Interviewer: The target is a DUF6884 domain-containing protein from Bacillales.

Target sequence: MKIALISCTKKKRSYPCAAKEMYESSSLFTKAVAFVEKKGYDDWFILSAKYGLLPKDMVIDPYDVTLNQMKAPEIIAWSEKVFQQLKAIHPTEVDFFAGKKYRHYLIPMLESQGIRCRVPLQGMKIGEQLEFYNKALNEIHS

Starting minibinder sequence: QNEAERIYSAIKEIMKLIEEEGSKFTPKDLRAIIRILEYFAEEVRDNPRIYRFAMRLLEKAKRQLRELERKERQ

In silico complex, binder last:
Amino acid sequence: MKIALISCTKKKRSYPCAAKEMYESSSLFTKAVAFVEKKGYDDWFILSAKYGLLPKDMVIDPYDVTLNQMKAPEIIAWSEKVFQQLKAIHPTEVDFFAGKKYRHYLIPMLESQGIRCRVPLQGMKIGEQLEFYNKALNEIHS
Amino acid sequence: QNEAERIYSAIKEIMKLIEEEGSKFTPKDLRAIIRILEYFAEEVRDNPRIYRFAMRLLEKAKRQLRELERKERQ
């Protein structure tokens, strides 16, 4: 089972909705979702600062918690929570579309369980990631 | 081997956190640090240098937690 993990964004809708719709005002999020859905992953999930591993169709309220507001031990605790949630779905491969704070402690924990982790856009700044998605989505439509 | 390097890097980041911010840690913070250090130490048990490093940090964190819990009871 190969899954993709996409980090939430600061911009959120102001009303309850499905998790995948909560972050639609973010171009980075919407392009990442579009890319992931065309790449043939078995499933994808949102990395939420509030909920941890968040199913895309779960109805949630808007929230303002971010990992950027967390001190390092809180990020560690959050990472352990997500690790436990991921163990329950038994992935064999995980691709991260998420910043370093979301993945730094999580990847070593997953790899220790024999789960292969990749960061396809590693080293890219936000503008470079947007350009990557734009090119990839144009090629798919061509 | 990439796994051991990633674990070693994560343990070093935790050491830096304890050195730079450790005086501000609550018992809840220390419990989170202790849990992840225990997990990483188990995963590098076959690497004596990294294991000893992890265990020294773990003991330091456990000692600090015991002291904070004692003060809370006063």

Designer: Every structure and binding effect here comes from computed models of the complex, not from measurement.

Interviewer: With the starting design as the reference, how does the binder mutant E3->S + F25->E + A32->P fare?

Designer: It ranks far lower, with no reliable placement on the target. In the reference, E3 in helix 1 lies against the target's E111, loop residue F25 against its P73, and A32 in helix 2 against its A77. Glutamate could spoil a nonpolar contact and proline could distort the helix, but the mutations' effects cannot be separated.

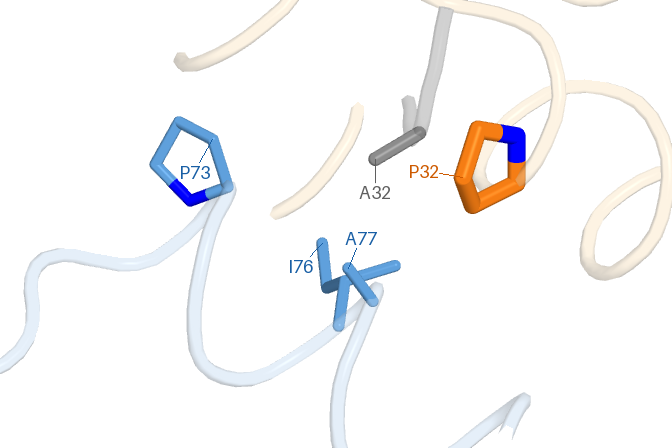
A32->P near the target's P73, I76 and A77, with the old side chain gray, the new one orange and target residues blue. Here and below, any dashes link polar atoms that lie close in one sampled model; the description keeps to bonds found in a majority of the models.

Interviewer: What about R6->H + L17->Y + D29->M?

Designer: That is computed to be highly unfavorable, and its binding mode is uncertain. In the reference, R6 in helix 1 forms a salt bridge with the target's E111, and D29 in helix 2 forms one with its K71. L17 rests on the target's small A72, where tyrosine may be too bulky. Methionine cannot replace D29's charge, though no one mutation is singled out.

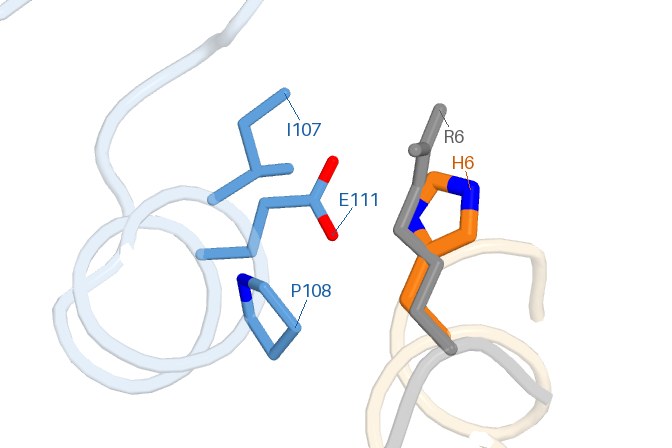
R6->H beside the target's I107, P108 and E111.

Interviewer: And E3->F alone?

Designer: It is expected to be a much weaker binder. The contact with the target's E111 gives way to a model too uncertain to read. A large aromatic ring may be a poor fit beside that charged side chain.

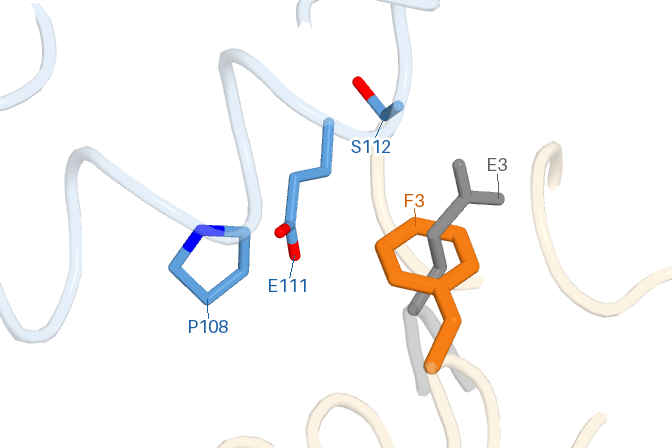
E3->F with the target's P108, E111 and S112.

Interviewer: How does R6->I do?

Designer: It ranks far below the reference, and no convincing complex emerges. Arginine both lies against the target's E111 and pairs with its charge. Isoleucine can donate no side-chain hydrogen bond, so I infer that the carboxylate needs a polar partner.

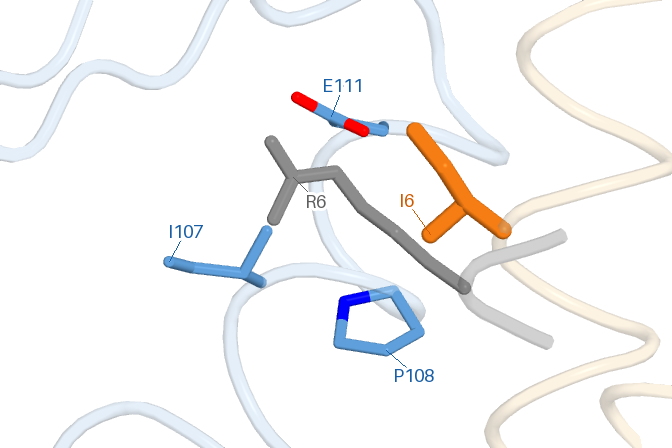
R6->I near the target's I107, P108 and E111.

Interviewer: What happens with I14->F?

Designer: The mutation is computed to be strongly unfavorable. I14, in helix 1, sits against the target's Y105. Phenylalanine is also hydrophobic, but its larger, rigid ring may not fit the same space. That is a guess, since the mutant has no dependable docked position.

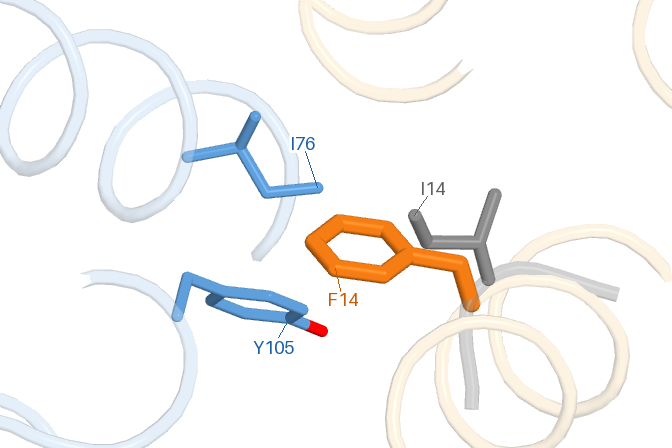
I14->F, laid onto the earlier design's pose, with the target's I76 and Y105.

Interviewer: And A32->T?

Designer: I expect a far weaker binder from the prediction, which finds no clear way to dock it. The alanine meets the target's A77, and such small side chains let helices approach closely. Threonine's branch may obstruct that approach, and it also suits a helix less well.

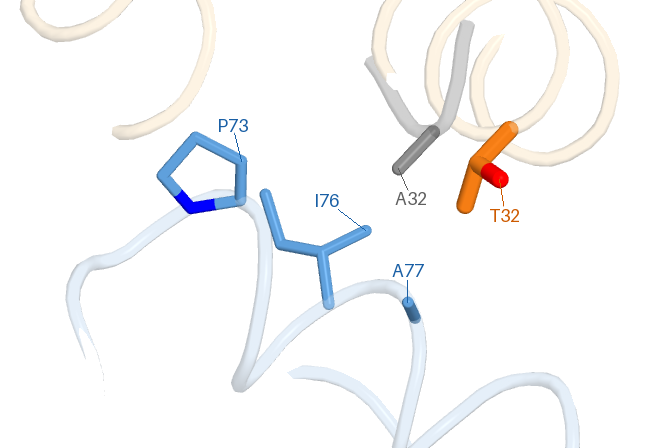
A32->T facing the target's P73, I76 and A77.

Interviewer: Where does I36->N land?

Designer: Far lower in the ranking, without a trustworthy pose. I36, in helix 2, nestles against the target's I76, Y105 and M109. Asparagine would put a polar amide into that largely hydrophobic patch, probably giving up water without finding good replacement partners.

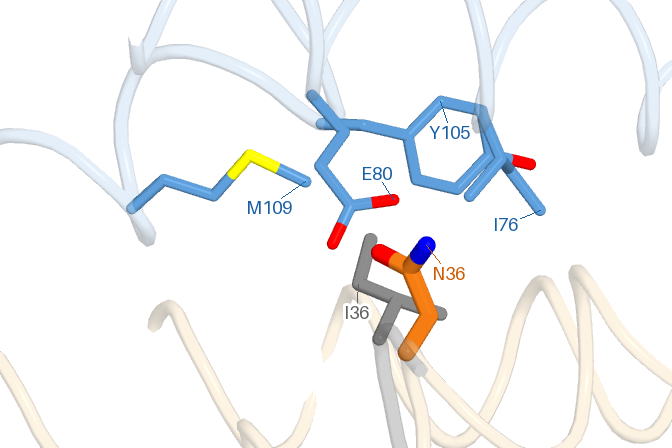
I36->N among the target's I76, E80, Y105 and M109.

Interviewer: What does E13->D do?

Designer: It ranks higher and becomes the reference. In helix 1, the glutamate simply rests against the target's H104, whereas the aspartate hydrogen-bonds to it. The charge is unchanged, so the shorter side chain probably holds its carboxylate at a better distance from the histidine.

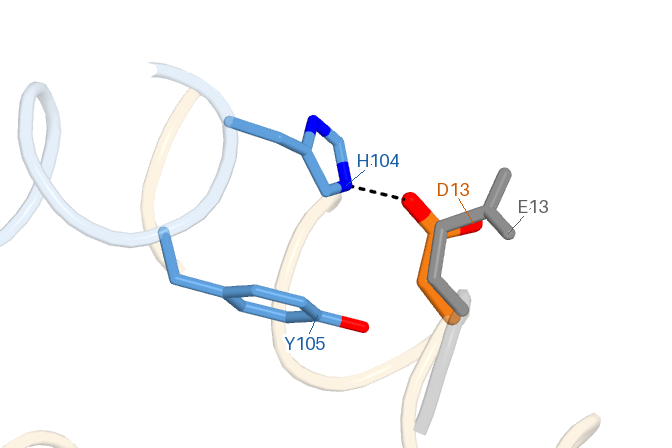
E13->D beside the target's H104 and Y105.

Interviewer: On that reference, how is R6->H + I14->M + Y39->L?

Designer: It is expected to be a much weaker binder. H6 trades the salt bridge with the target's E111 for a hydrogen bond, and M14 still touches its Y105. In helix 2, Y39 hydrogen-bonds to the target's S112, Q113 and M109 backbone. Leucine keeps contact with the target's F83 and M109 but loses those bonds.

Elsewhere, the binder's I7 gains contact with the target's P108, but D29 loses its salt bridge and I36 leaves the target's I76 and Y105. The cost cannot be assigned to one mutation.

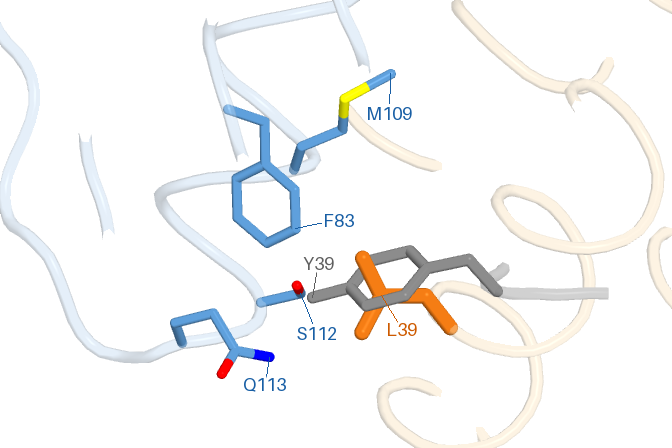
Y39->L with the target's F83, M109, S112 and Q113.

Interviewer: How about E43->R?

Designer: That is computed to be very unfavorable. Both side chains lie against the target's S112 from helix 2, so the contacts don't explain it. Arginine's length or positive charge may be unwelcome here.

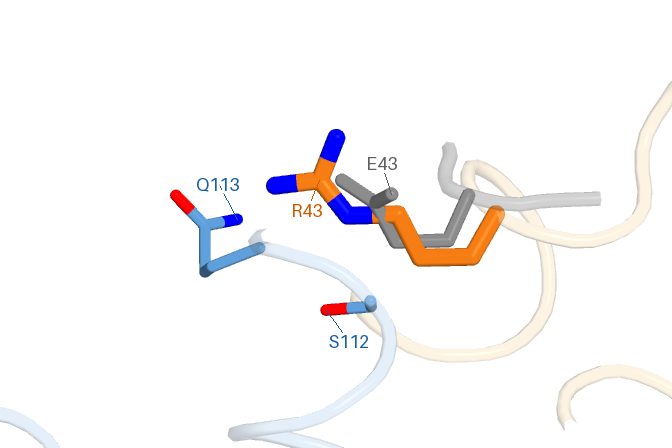
E43->R near the target's S112 and Q113.

Interviewer: And R35->F?

Designer: The mutant ranks much lower. R35, in helix 2, forms a salt bridge with the target's E80. Phenylalanine still touches that glutamate but cannot balance its charge. The bridge from the binder's D29 to the target's K71 also disappears, and losing these ion pairs plausibly accounts for the drop.

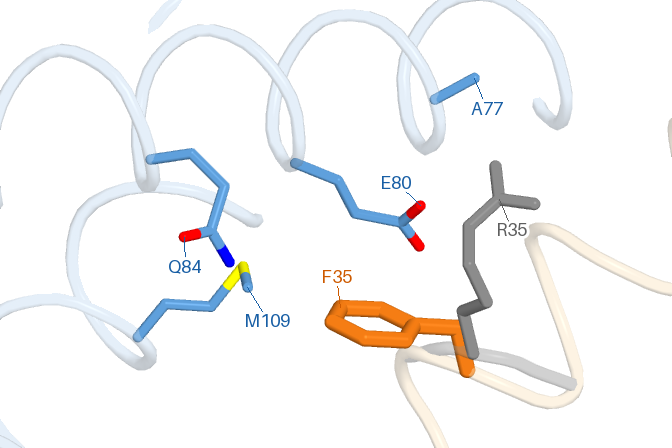
R35->F with the target's A77, E80, Q84 and M109.

Interviewer: What comes of E3->A + A4->E + K28->R?

Designer: It is expected to be a stronger binder, and all three mutations carry forward into the reference. Where E3 lies against the target's E111, alanine only grazes E111 and S112. Position 4 in helix 1 and position 28 in helix 2 make no consistent target contact, before or after. Removing a negative charge beside the target's glutamate might help, but the credit belongs to the set.

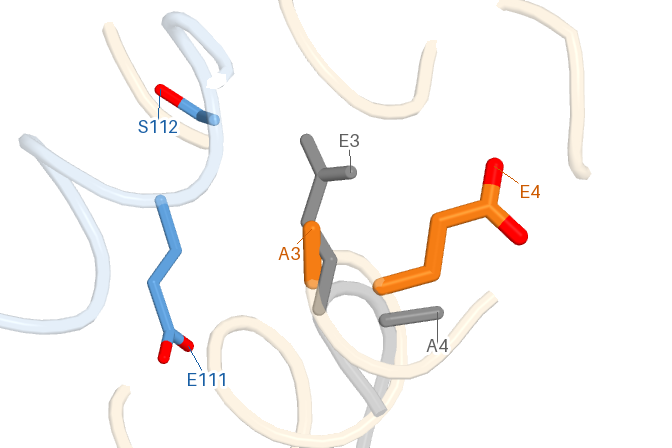
E3->A and A4->E, shown with the target's E111 and S112.

Interviewer: How does R6->H + I7->R + Y39->L compare?

Designer: It ranks far lower. H6 replaces the salt bridge to the target's E111 with a hydrogen bond. In helix 1, R7 settles against the target's P108, which isoleucine only brushes. L39 gives up tyrosine's contact with the target's F83 and its hydrogen bonds to S112 and Q113. The binder's I36 also loses a backbone hydrogen bond to the target's E80. Y39->L is a suspect, but it isn't isolated.

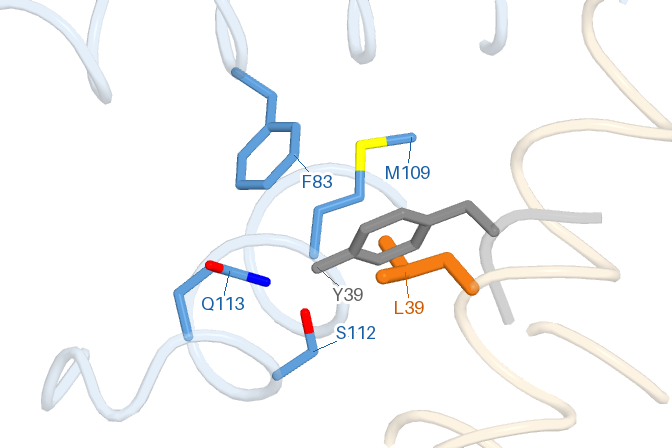
Y39->L beside the target's F83, M109, S112 and Q113.

Interviewer: What about D29->E?

Designer: It is computed to be unfavorable. Glutamate still touches the target's P73, but the salt bridge to its K71 is gone. The binder's I7, A10 and A32 pick up contacts, while I36 loses the target's I76 and Y105 and its backbone bond to E80. The longer side chain seems to shift the interface, so the right charge may not suffice without the right reach.

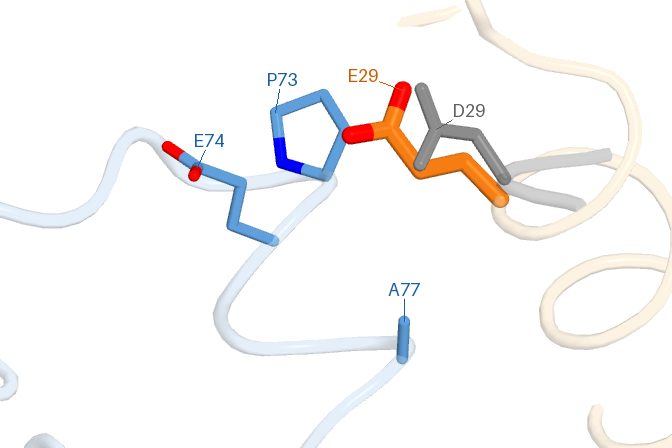
D29->E, with the old binder laid onto the new pose, near the target's P73, E74 and A77.

Interviewer: And R6->H by itself?

Designer: It ranks about level, so the reference keeps arginine. Histidine exchanges the salt bridge for a hydrogen bond to the target's E111 and also leans on its P108. Given the isoleucine result, a polar partner seems to matter more here than a full charge. This also suggests that the earlier combinations containing H6 suffer mainly from their other mutations.

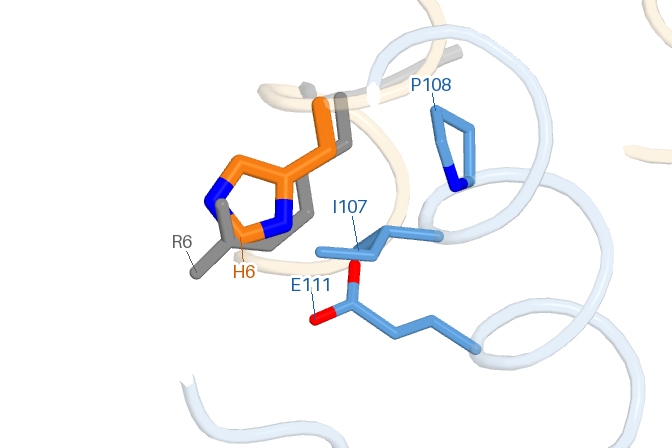
R6->H with the target's I107, P108 and E111.

Interviewer: How does E43->Q fare?

Designer: It ranks higher, and the reference now includes it. Glutamine lies against the target's S112 just as glutamate does, so the contacts show no cause. Considering the arginine result too, this spot may prefer a neutral polar side chain of about glutamate's size.

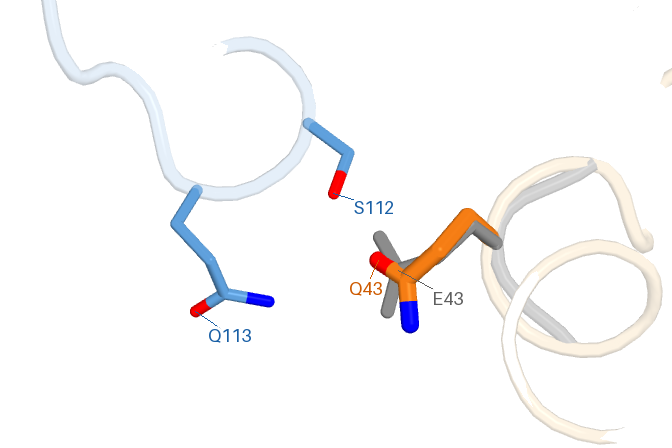
E43->Q beside the target's S112 and Q113.

Interviewer: What is the effect of A32->E?

Designer: A weaker binder is expected. Glutamate keeps the contact with the target's A77 but brings a negative charge close to its E80. The binder's R35 gains packing against E80, which apparently doesn't compensate. Repulsion may add to the crowding suspected with threonine.

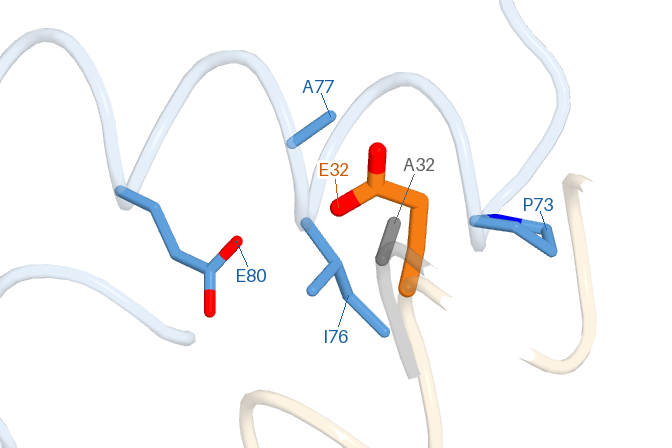
A32->E with the target's P73, I76, A77 and E80.

Interviewer: And R6->H + I7->R + Y39->L on the current reference?

Designer: It is again computed to be highly unfavorable. H6 hydrogen-bonds to the target's E111, and R7 touches its P108. L39 reaches the target's F83, M109 and S112 but makes none of tyrosine's hydrogen bonds. The binder's A10 and R35 gain packing, while I36 loses its backbone bond to the target's E80. Since H6 alone makes little difference on the previous reference, suspicion falls on R7, L39 or both.

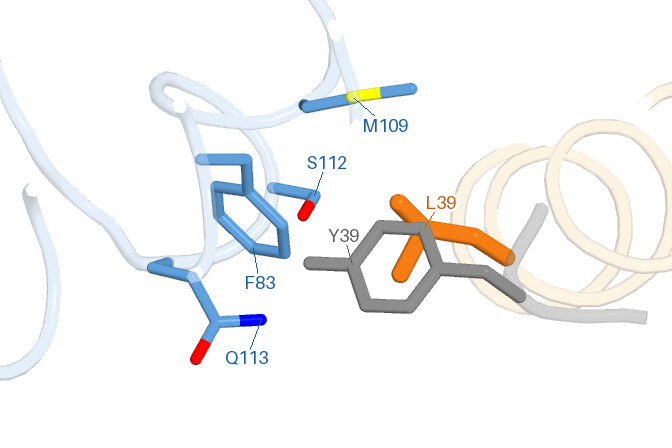
Y39->L among the target's F83, M109, S112 and Q113.

Interviewer: Which design is best overall?

Designer: The one carrying E3->A + A4->E + E13->D + K28->R + E43->Q. It ranks far above the start, and its interface is predicted with confidence.

Final sequence: QNAEERIYSAIKDIMKLIEEEGSKFTPRDLRAIIRILEYFAEQVRDNPRIYRFAMRLLEKAKRQLRELERKERQ

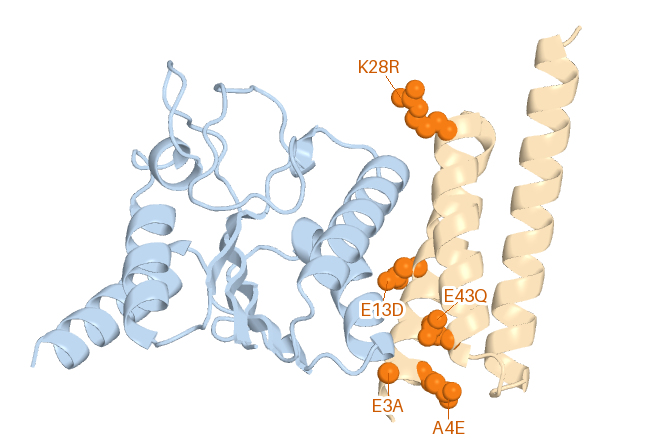
The whole final complex, with the target pale blue, the binder pale orange and side chains that differ from the start as orange spheres.

Interviewer: What does this target want from a binder?

Designer: The predictions favor a closely fitted hydrophobic center. The binder's I36 meets the target's I76, Y105 and M109, I14 meets its Y105, and A32 stays small opposite its A77. Y39 combines packing on the target's F83 and M109 with hydrogen bonds to S112, Q113 and the M109 backbone, though its value is inferred only from combined mutations. The binder's L17, F25 and F40 add nonpolar contacts around the target's A72, P73 and P108, but none is changed on its own.

Around that center, they favor polar partners of suitable length: aspartate at binder position 13 for the target's H104, aspartate at 29 for its K71, arginine at 35 for its E80, arginine or histidine at 6 for its E111, and neutral glutamine at 43 beside its S112. Alanine at 3 is favored as part of a set.

They argue against aromatic rings at binder positions 3, 14 and 35, a purely hydrophobic side chain at 6, a polar amide at 36, larger side chains at 32, glutamate at 29 and arginine at 43.